Biochemist: The target is the plasmid maintenance system killer protein from Oscillatoriales: MALIDNQGIIRQAARNLPDSLRFRFLEALAELETPECFAKKQFPKTNLRRVKGLSPAIYTANIDHRGSWQIHLQYHEGNLFLKRLIIGSQTGEKPESIDLISNLNEF

The starting nanobody is: QVQLVESGGGLVQAGGSLRLSCAASGSTVSEYGMGWYRQAPGKQRELVAAILRSGFILYADSVKGRFTLSRDNAKNTVYLQMNSLKPEDTAVYYCNVIGLPEYWGQGTQVTVSS

Backbone model:
Amino acid sequence: MALIDNQGIIRQAARNLPDSLRFRFLEALAELETPECFAKKQFPKTNLRRVKGLSPAIYTANIDHRGSWQIHLQYHEGNLFLKRLIIGSQTGEKPESIDLISNLNEF
Amino acid sequence: QVQLVESGGGLVQAGGSLRLSCAASGSTVSEYGMGWYRQAPGKQRELVAAILRSGFILYADSVKGRFTLSRDNAKNTVYLQMNSLKPEDTAVYYCNVIGLPEYWGQGTQVTVSS
């Protein structure tokens, strides 16, 4: 599993996140690239989960504890792609499942 | 478990350069997100630069263009090249895994004189 940023999300986060959240952003990214989190299906920092009702499937991860800032991700062929930085009131989905773990088992 | 040792600090005049090293043992440095932090007296520890396991590198705005983070997997070491140093860069510098580090070492002192 690799974390891939083809769309400049990291640069966008560096410009747009409040300074107080830059450390939490790094912690979120570090968790999303940690194989043990996927093996154990545990994402305590990000609460990684699938966004309901989207096709292709989109996953979201919290940056801050309350989820005021989130990252949208797409899972494809064993990799996570950073897709969008989301500002709090723009999110309305809670996790429905951690099906990302099941997809990893297919590889 | 990874163990990390900082080195390379010293006294340097403003405009000078230093290279800090974070040597790892007990595990491979490339398996973790690694960060350089600094703490000046009476101030909170702040992130200076970080490299993720994926290879993405982030810098604090105050050091962009002056500091360069790199990773040498053959030597199991992370480097912070610090150029165009300013007196406000004076601090103890620490390396650690990104996340919730539970232990901080002694760090390496960087002192920049005017």
């Amino acid at each position: 599993m690799a974390l891939i940023d083809n769309q400049g999300i990291i640069r966008q986060a560096a410009r747009n996140l409040p300074d107080s959240l830059r450390f939490r952003f790094l912690e979120a990214l570090a968790e999303l690239e940690t194989p043990e989190c996927f093996a154990k299906k545990q994402f305590p920092k990000t609460n990684l989960r699938r966004v309901k009702g989207l096709s292709p499937a989109i996953y979201t991860a919290n940056i801050d504890h309350r989820g005021s800032w989130q990252i949208h991700l797409q899972y494809h062929e064993g990799n996570l792609f950073l897709k969008r930085l989301i500002i709090g009131s723009q999110t309305g989905e809670k996790p429905e499942s951690i099906d990302l773990i099941s997809n990893l088992n297919e590889f | 478990q990874v163990q990390l040792v900082e080195s390379g600090g010293g006294l340097v005049q403003a405009g000078g350069s230093l290279r800090l090293s974070c040597a790892a043992s007990g595990s491979t440095v490339s398996e973790y997100g690694m960060g350089w932090y600094r703490q000046a007296p009476g101030k909170q520890r702040e992130l200076v630069a970080a490299i993720l396991r994926s290879g993405f590198i982030l810098y604090a705005d105050s050091v962009k263009g002056r500091f360069t983070l790199s990773r040498d997997n053959a030597k199991n070491t992370v480097y912070l090249q610090m150029n165009s140093l300013k007196p406000e860069d004076t601090a103890v510098y620490y390396c650690n895994v990104i996340g919730l580090p539970e232990y901080w070492g002694q760090g390496t002192q960087v002192t920049v004189s005017s």

Structural biologist: All structures and binding outcomes here are computed, and none has been checked by experiment.

Biochemist: Numbering straight along each chain, what does G99L in the binder's CDR3 do?

Structural biologist: Predicted binding is improved. Gly99 only grazes the target's Glu27, whereas leucine reaches its Glu31 and Lys45. Those charged side chains have hydrocarbon stems, which probably give leucine a surface to lie against. This design becomes the parent.

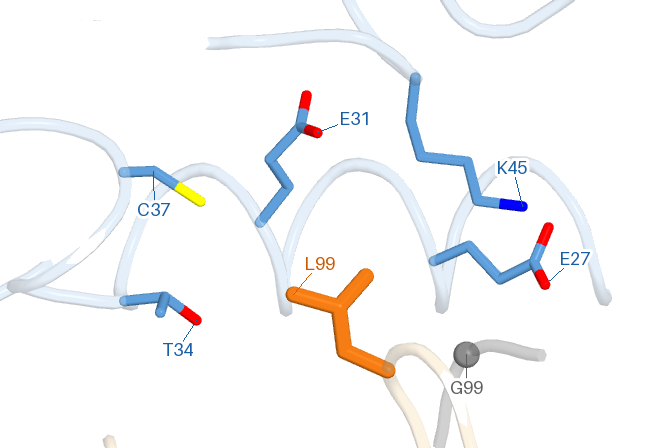
G99L near target Glu27, Glu31 and Lys45, with the old side chain gray, the new one orange and target residues blue. In every panel, a dashed line is a polar contact in that particular model; the description keeps to bonds found in a majority of the models.

Biochemist: What about G33F, in CDR1?

Structural biologist: Predicted binding is far weaker. The binder's Gly33 lies just within reach of the target's Glu33, and with phenylalanine there the complex has no reliable predicted arrangement. The ring may simply not fit. We keep the parent.

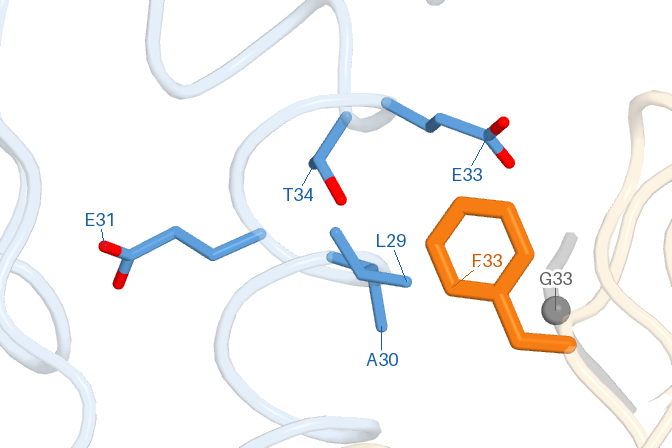
G33F beside target Ala30, Glu33 and Thr34.

Biochemist: And S54T, in CDR2?

Structural biologist: It is predicted to weaken binding, so Ser54 stays. Serine hydrogen-bonds to target Glu33 through both its backbone and its side chain. Threonine keeps those bonds and adds packing, while binder Tyr59 gains a backbone bond to target Arg22. These contacts don't explain the loss.

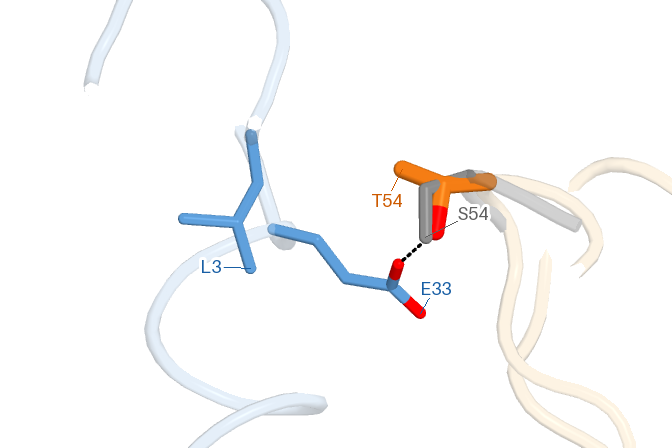
S54T with target Leu3 and Glu33.

Biochemist: How do G33A and the CDR3 swap L100R fare together?

Structural biologist: The pair is predicted to be advantageous, and both enter the parent. Binder Ala33 lightly brushes target Ala30 and Glu33, and neither leucine nor arginine at 100 makes lasting contact. Binder Leu99 extends to target Glu27 and Ala30, while Ile98 gives up its hold on Ala30. A methyl seems to fit where a ring did not, but neither swap can take the credit alone.

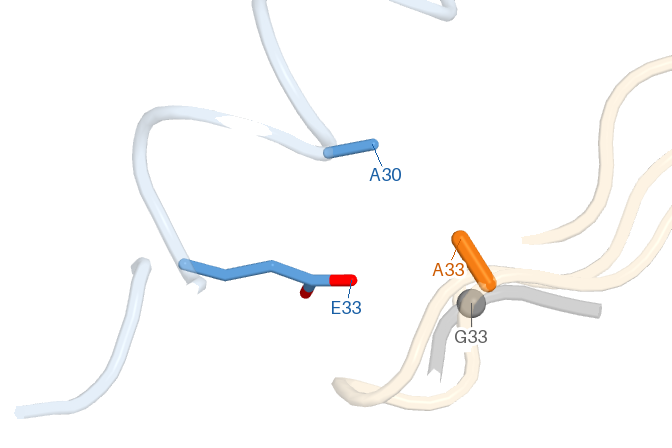
G33A next to target Ala30 and Glu33.

Biochemist: What happens with L52T and L58E, both in CDR2?

Structural biologist: Predicted binding is stronger, and the binder shifts on the target. Thr52 keeps leucine's contacts with target Leu26 and Ala30 but releases Leu29. Position 58 trades target Phe25 for Arg22 and Phe23, retaining Leu26. Binder Phe56 now settles against Phe25, Leu26 and Leu29, though Asp61 loses its salt bridge to target Arg22. The gain may come from seating that ring on the helix's hydrophobic face. Both swaps are carried forward.

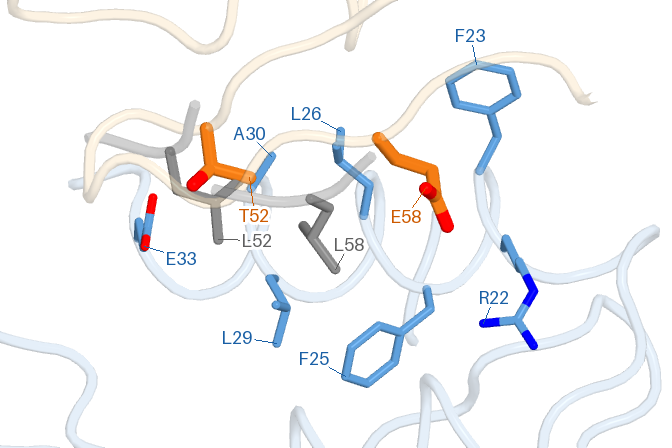
L52T and L58E along target Arg22, Phe23, Phe25, Leu26, Leu29 and Ala30.

Biochemist: Staying in CDR2, what does F56V give?

Structural biologist: Predicted binding is essentially unchanged. Valine loses target Phe25 but still reaches Ile10, Leu26 and Leu29, and binder Ile98 picks up target Glu27 and Ala30. A compact hydrophobic group apparently can stand in for the ring. With no clear gain, the parent keeps Phe56.

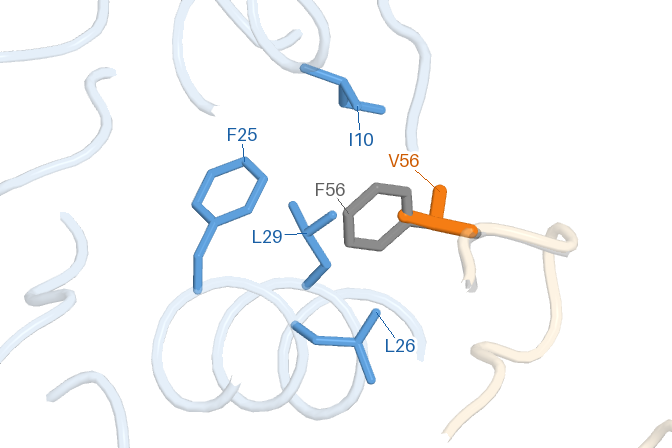
F56V among target Ile10, Phe25, Leu26 and Leu29.

Biochemist: And R53L, in the same loop?

Structural biologist: That design is inferior by the score. Arg53 rests against target Glu33 and Pro35, bonding to Glu33 with its own backbone and also reaching the glutamate's backbone. Leucine keeps the first bond but loses the second, along with Pro35. Arginine's length and polar tip probably matter, so it stays.

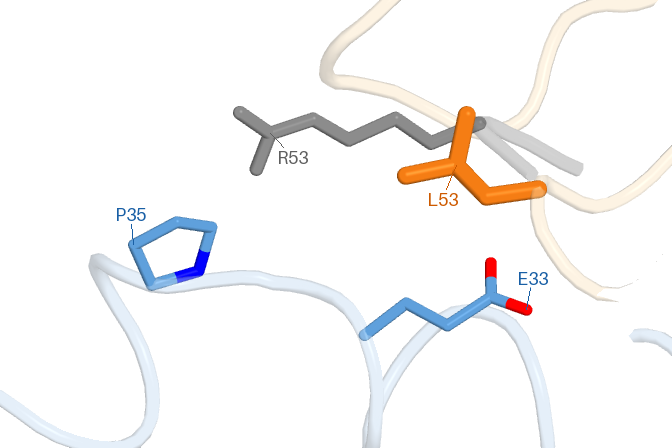
R53L facing target Glu33 and Pro35.

Biochemist: Suppose we combine Y32R in CDR1 with T52N.

Structural biologist: Predicted binding is sharply reduced. Arg32 forms a salt bridge with target Glu36, where tyrosine had no stable contact. Asn52 hydrogen-bonds to target Glu33 but abandons Leu26 and Ala30, and binder Ser54 loses its side-chain bond to Glu33. The new polar contacts seem not to repay what is displaced. Neither swap is kept.

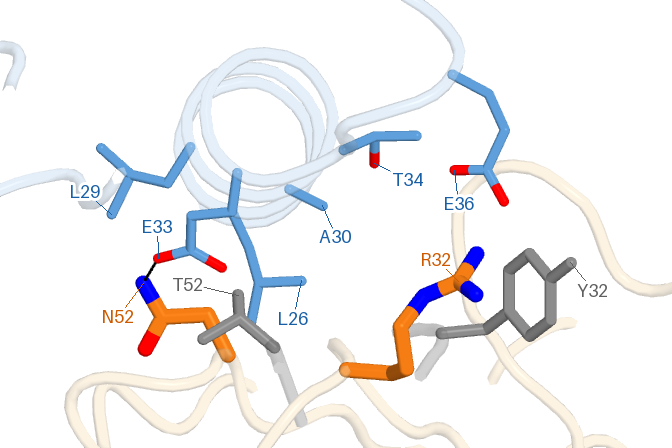
T52N and Y32R with target Leu26, Ala30, Glu33 and Glu36.

Biochemist: What about A50I with I51F, at the start of CDR2?

Structural biologist: Together they are predicted to be very damaging. Ile50 adds target Phe23 and Glu27 to alanine's contact with Leu26, while Phe51 loses isoleucine's faint touch on Leu26. Meanwhile binder Phe56 comes away from Phe25, Leu26 and Leu29. The added bulk may pry the loop off the helix. The parent stands.

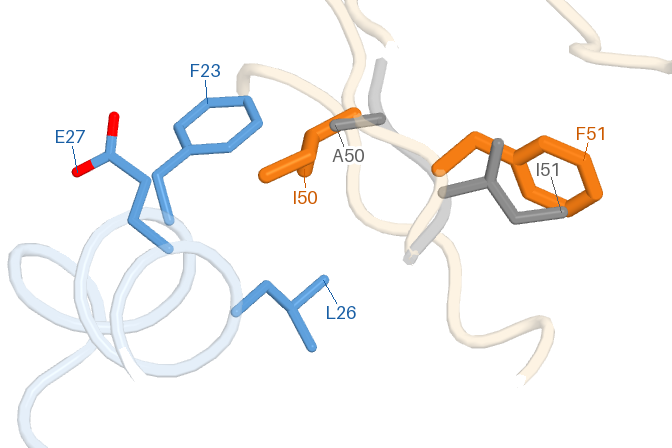
A50I and I51F near target Phe23, Leu26 and Glu27.

Biochemist: How does I51W do alongside I98Y in CDR3?

Structural biologist: Predicted binding is much weaker, so both are dropped. Trp51 stays as marginal to the interface as isoleucine, and Tyr98 firms up light contacts with target Leu26 and Ala30. However, binder Arg53 loses its bond to the backbone of target Glu33, Thr52 leaves Ala30, and Glu58 leaves Leu26. Either large ring could be unsettling CDR2.

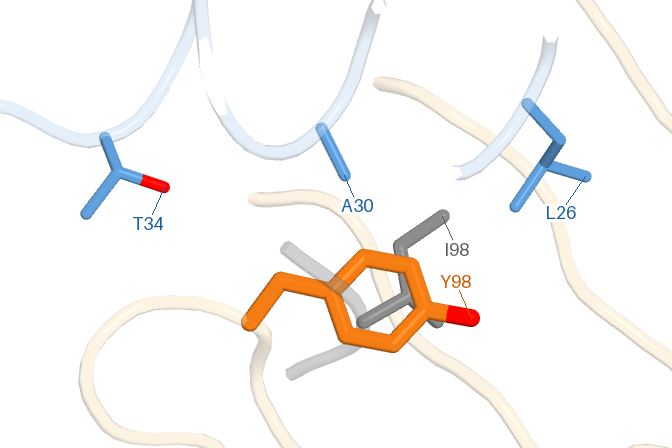
I98Y with target Leu26, Ala30 and Thr34, the old binder laid onto the new pose.

Biochemist: And S54Y with F56S?

Structural biologist: They are predicted to weaken binding greatly, and the binder adopts a different pose. Tyr54 has none of serine's bonds to target Glu33. Ser56 merely skims target Arg22, in place of the ring's hydrophobic contacts. Losing both holds at once plausibly explains the move. We stay with the parent.

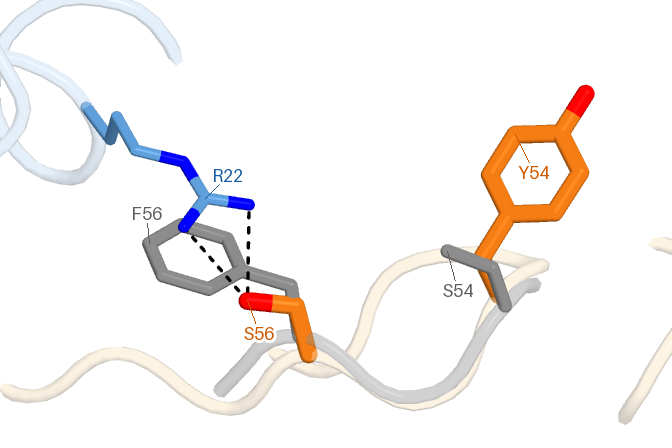
F56S and S54Y with target Arg22, the old binder laid onto the new pose.

Biochemist: What comes of F56L with its neighbor I57Y?

Structural biologist: The design is far inferior by the score and is set aside. Leu56 holds only target Ile10, and binder Ala50 slips off target Leu26. Tyr57, like isoleucine, hardly meets Leu26. Thinner coverage of the helix is a likely cause, though either swap could produce it.

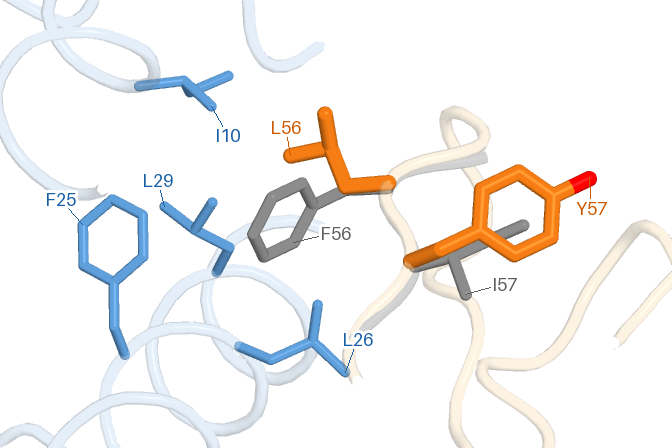
F56L and I57Y by target Ile10, Phe25, Leu26 and Leu29.

Biochemist: What does I51M do by itself?

Structural biologist: It is predicted to be tolerated, with no real change, so the parent keeps Ile51. Both side chains only graze target Leu26, and binder Ala50 gains target Phe23. A flexible residue of similar size seems to matter little at this peripheral spot.

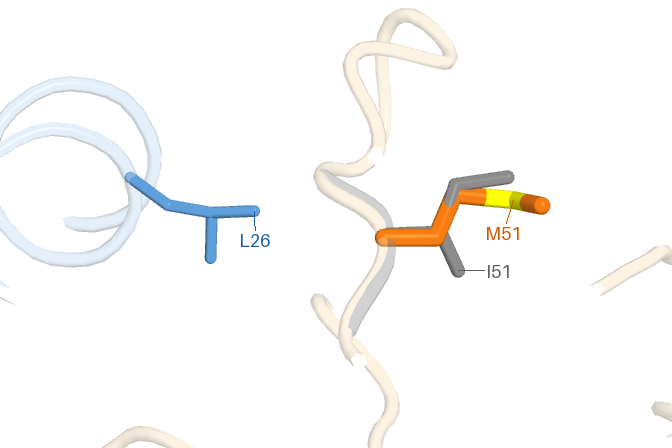
I51M near target Leu26.

Biochemist: And S54H together with L99M?

Structural biologist: Predicted binding is greatly reduced. His54 still hydrogen-bonds to target Glu33 and reaches Leu3, but serine's backbone bond is gone. Met99 keeps target Ala30 and Glu31, exchanging Glu27 and Lys45 for Thr34. Both sites are disturbed, so the blame can't be divided. Neither swap goes forward.

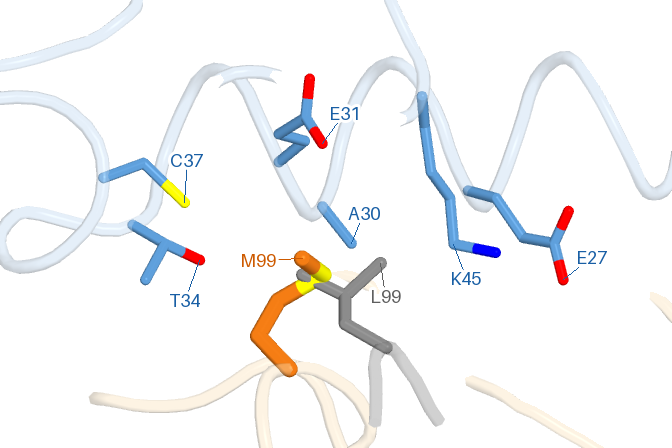
L99M among target Glu27, Ala30, Glu31, Thr34 and Lys45.

Biochemist: How about F56L with E58D?

Structural biologist: Predicted binding is weaker. Asp58 forms a salt bridge with target Arg22, as does binder Asp61, but it lacks glutamate's contact with Phe23. Leu56 retains target Ile10 and Leu26 while losing Phe25 and Leu29. Charge pairing again appears not to make up for lost packing, and the parent remains.

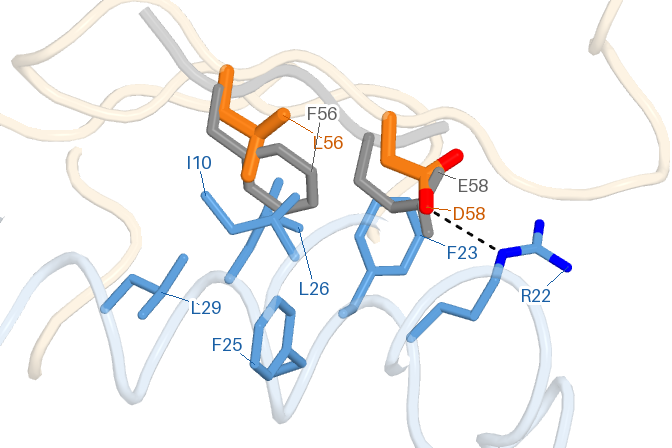
F56L and E58D with target Ile10, Arg22, Phe23, Phe25, Leu26 and Leu29.

Biochemist: What about F56S alone?

Structural biologist: It is predicted to be severely damaging, so Phe56 stays. Serine makes only glancing contact with target Ile10, Leu26 and Leu29, even as binder Glu58 gains a salt bridge to Arg22. Since valine was tolerated, the likely problem is that a small polar group leaves this greasy patch poorly covered.

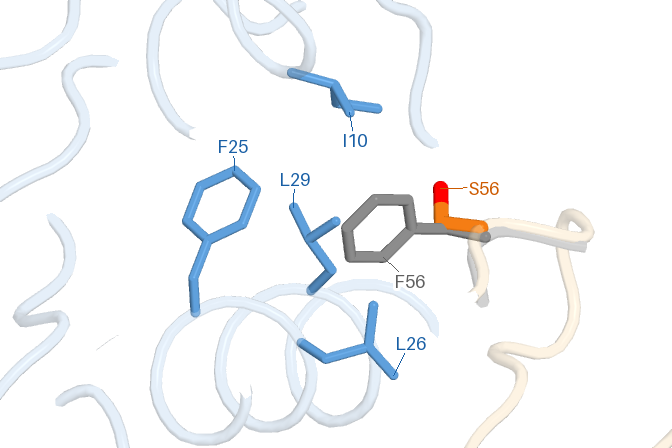
F56S opposite target Ile10, Phe25, Leu26 and Leu29.

Biochemist: And R53L combined with F56L?

Structural biologist: Predicted binding is much weaker, and the parent is retained. Leu53 again loses target Pro35 and the bond to Glu33's backbone. Leu56 holds target Phe25 and Leu26 but not Ile10 or Leu29. The drop exceeds that of R53L alone, suggesting leucine at 56 adds a cost here. Unlike valine, it misses Leu29 in each of its pairings, so shape may matter too.

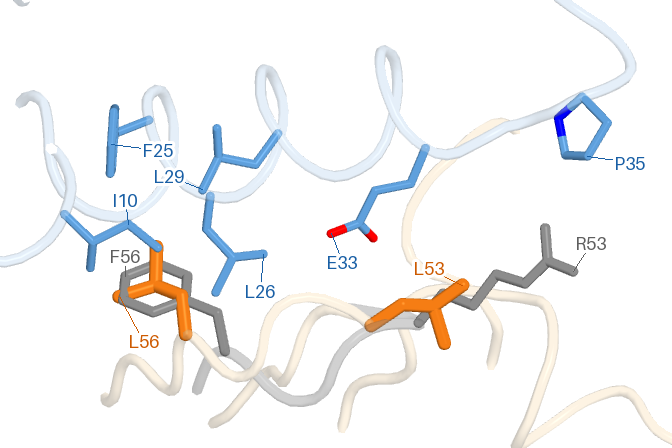
F56L and R53L with target Ile10, Phe25, Leu26, Leu29, Glu33 and Pro35.

Biochemist: What do E58S and L99S do together?

Structural biologist: They are predicted to weaken binding markedly, and neither is kept. Ser58 scarcely reaches target Arg22, Phe23 and Leu26. Ser99 has only faint contacts around target Ala30, Glu31 and Lys45, where leucine fitted closely. Serine is probably too short to maintain these contacts, though each swap's share is unknown.

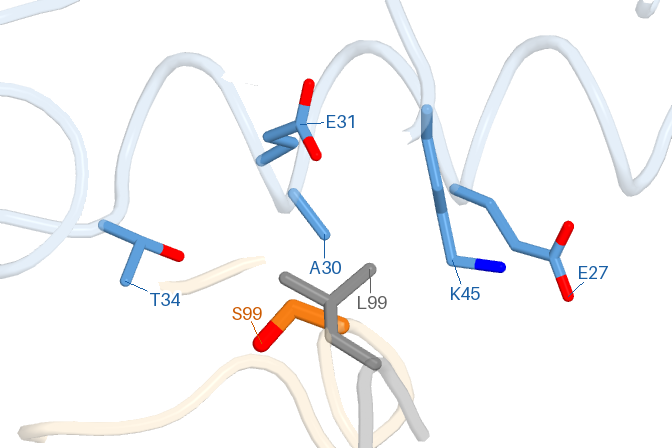
L99S near target Glu27, Ala30, Glu31, Thr34 and Lys45.

Biochemist: Which design comes out best overall?

Structural biologist: The parent from round five, carrying G33A, L52T, L58E, G99L and L100R. Its predicted binding is far stronger than the starting design's, and its interface is modelled with confidence. Its sequence is: QVQLVESGGGLVQAGGSLRLSCAASGSTVSEYAMGWYRQAPGKQRELVAAITRSGFIEYADSVKGRFTLSRDNAKNTVYLQMNSLKPEDTAVYYCNVILRPEYWGQGTQVTVSS

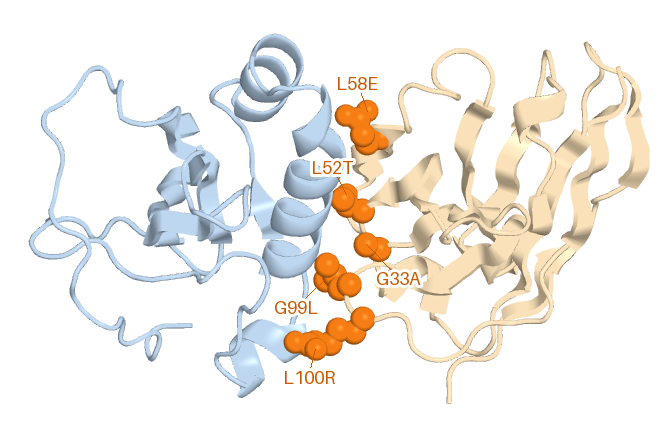
The final complex, with the target pale blue, the binder pale orange and side chains that differ from the start as orange spheres.

Biochemist: So what does this target want from a binder?

Structural biologist: The predictions favor covering the helical face around target Leu26 while holding target Glu33 with hydrogen bonds. Binder position 56 needs a well-fitting hydrophobic side chain, phenylalanine or valine, against target Ile10, Leu26 and Leu29. Arg53 and Ser54 are the preferred partners for Glu33. Leucine at 99 covers target Glu27, Ala30, Glu31 and Lys45, and Thr52 with Glu58 is favored as a pair flanking Phe56.

The predictions argue against a ring at binder position 33, serine at 56, and anything tried in place of Ser54. Combinations that added bulk at 50, 51, 57 or 98 also fared badly, although no single swap is proven responsible. Above all, avoid trading packing along the helix for an extra salt bridge, an exchange that repeatedly came with weaker predicted binding.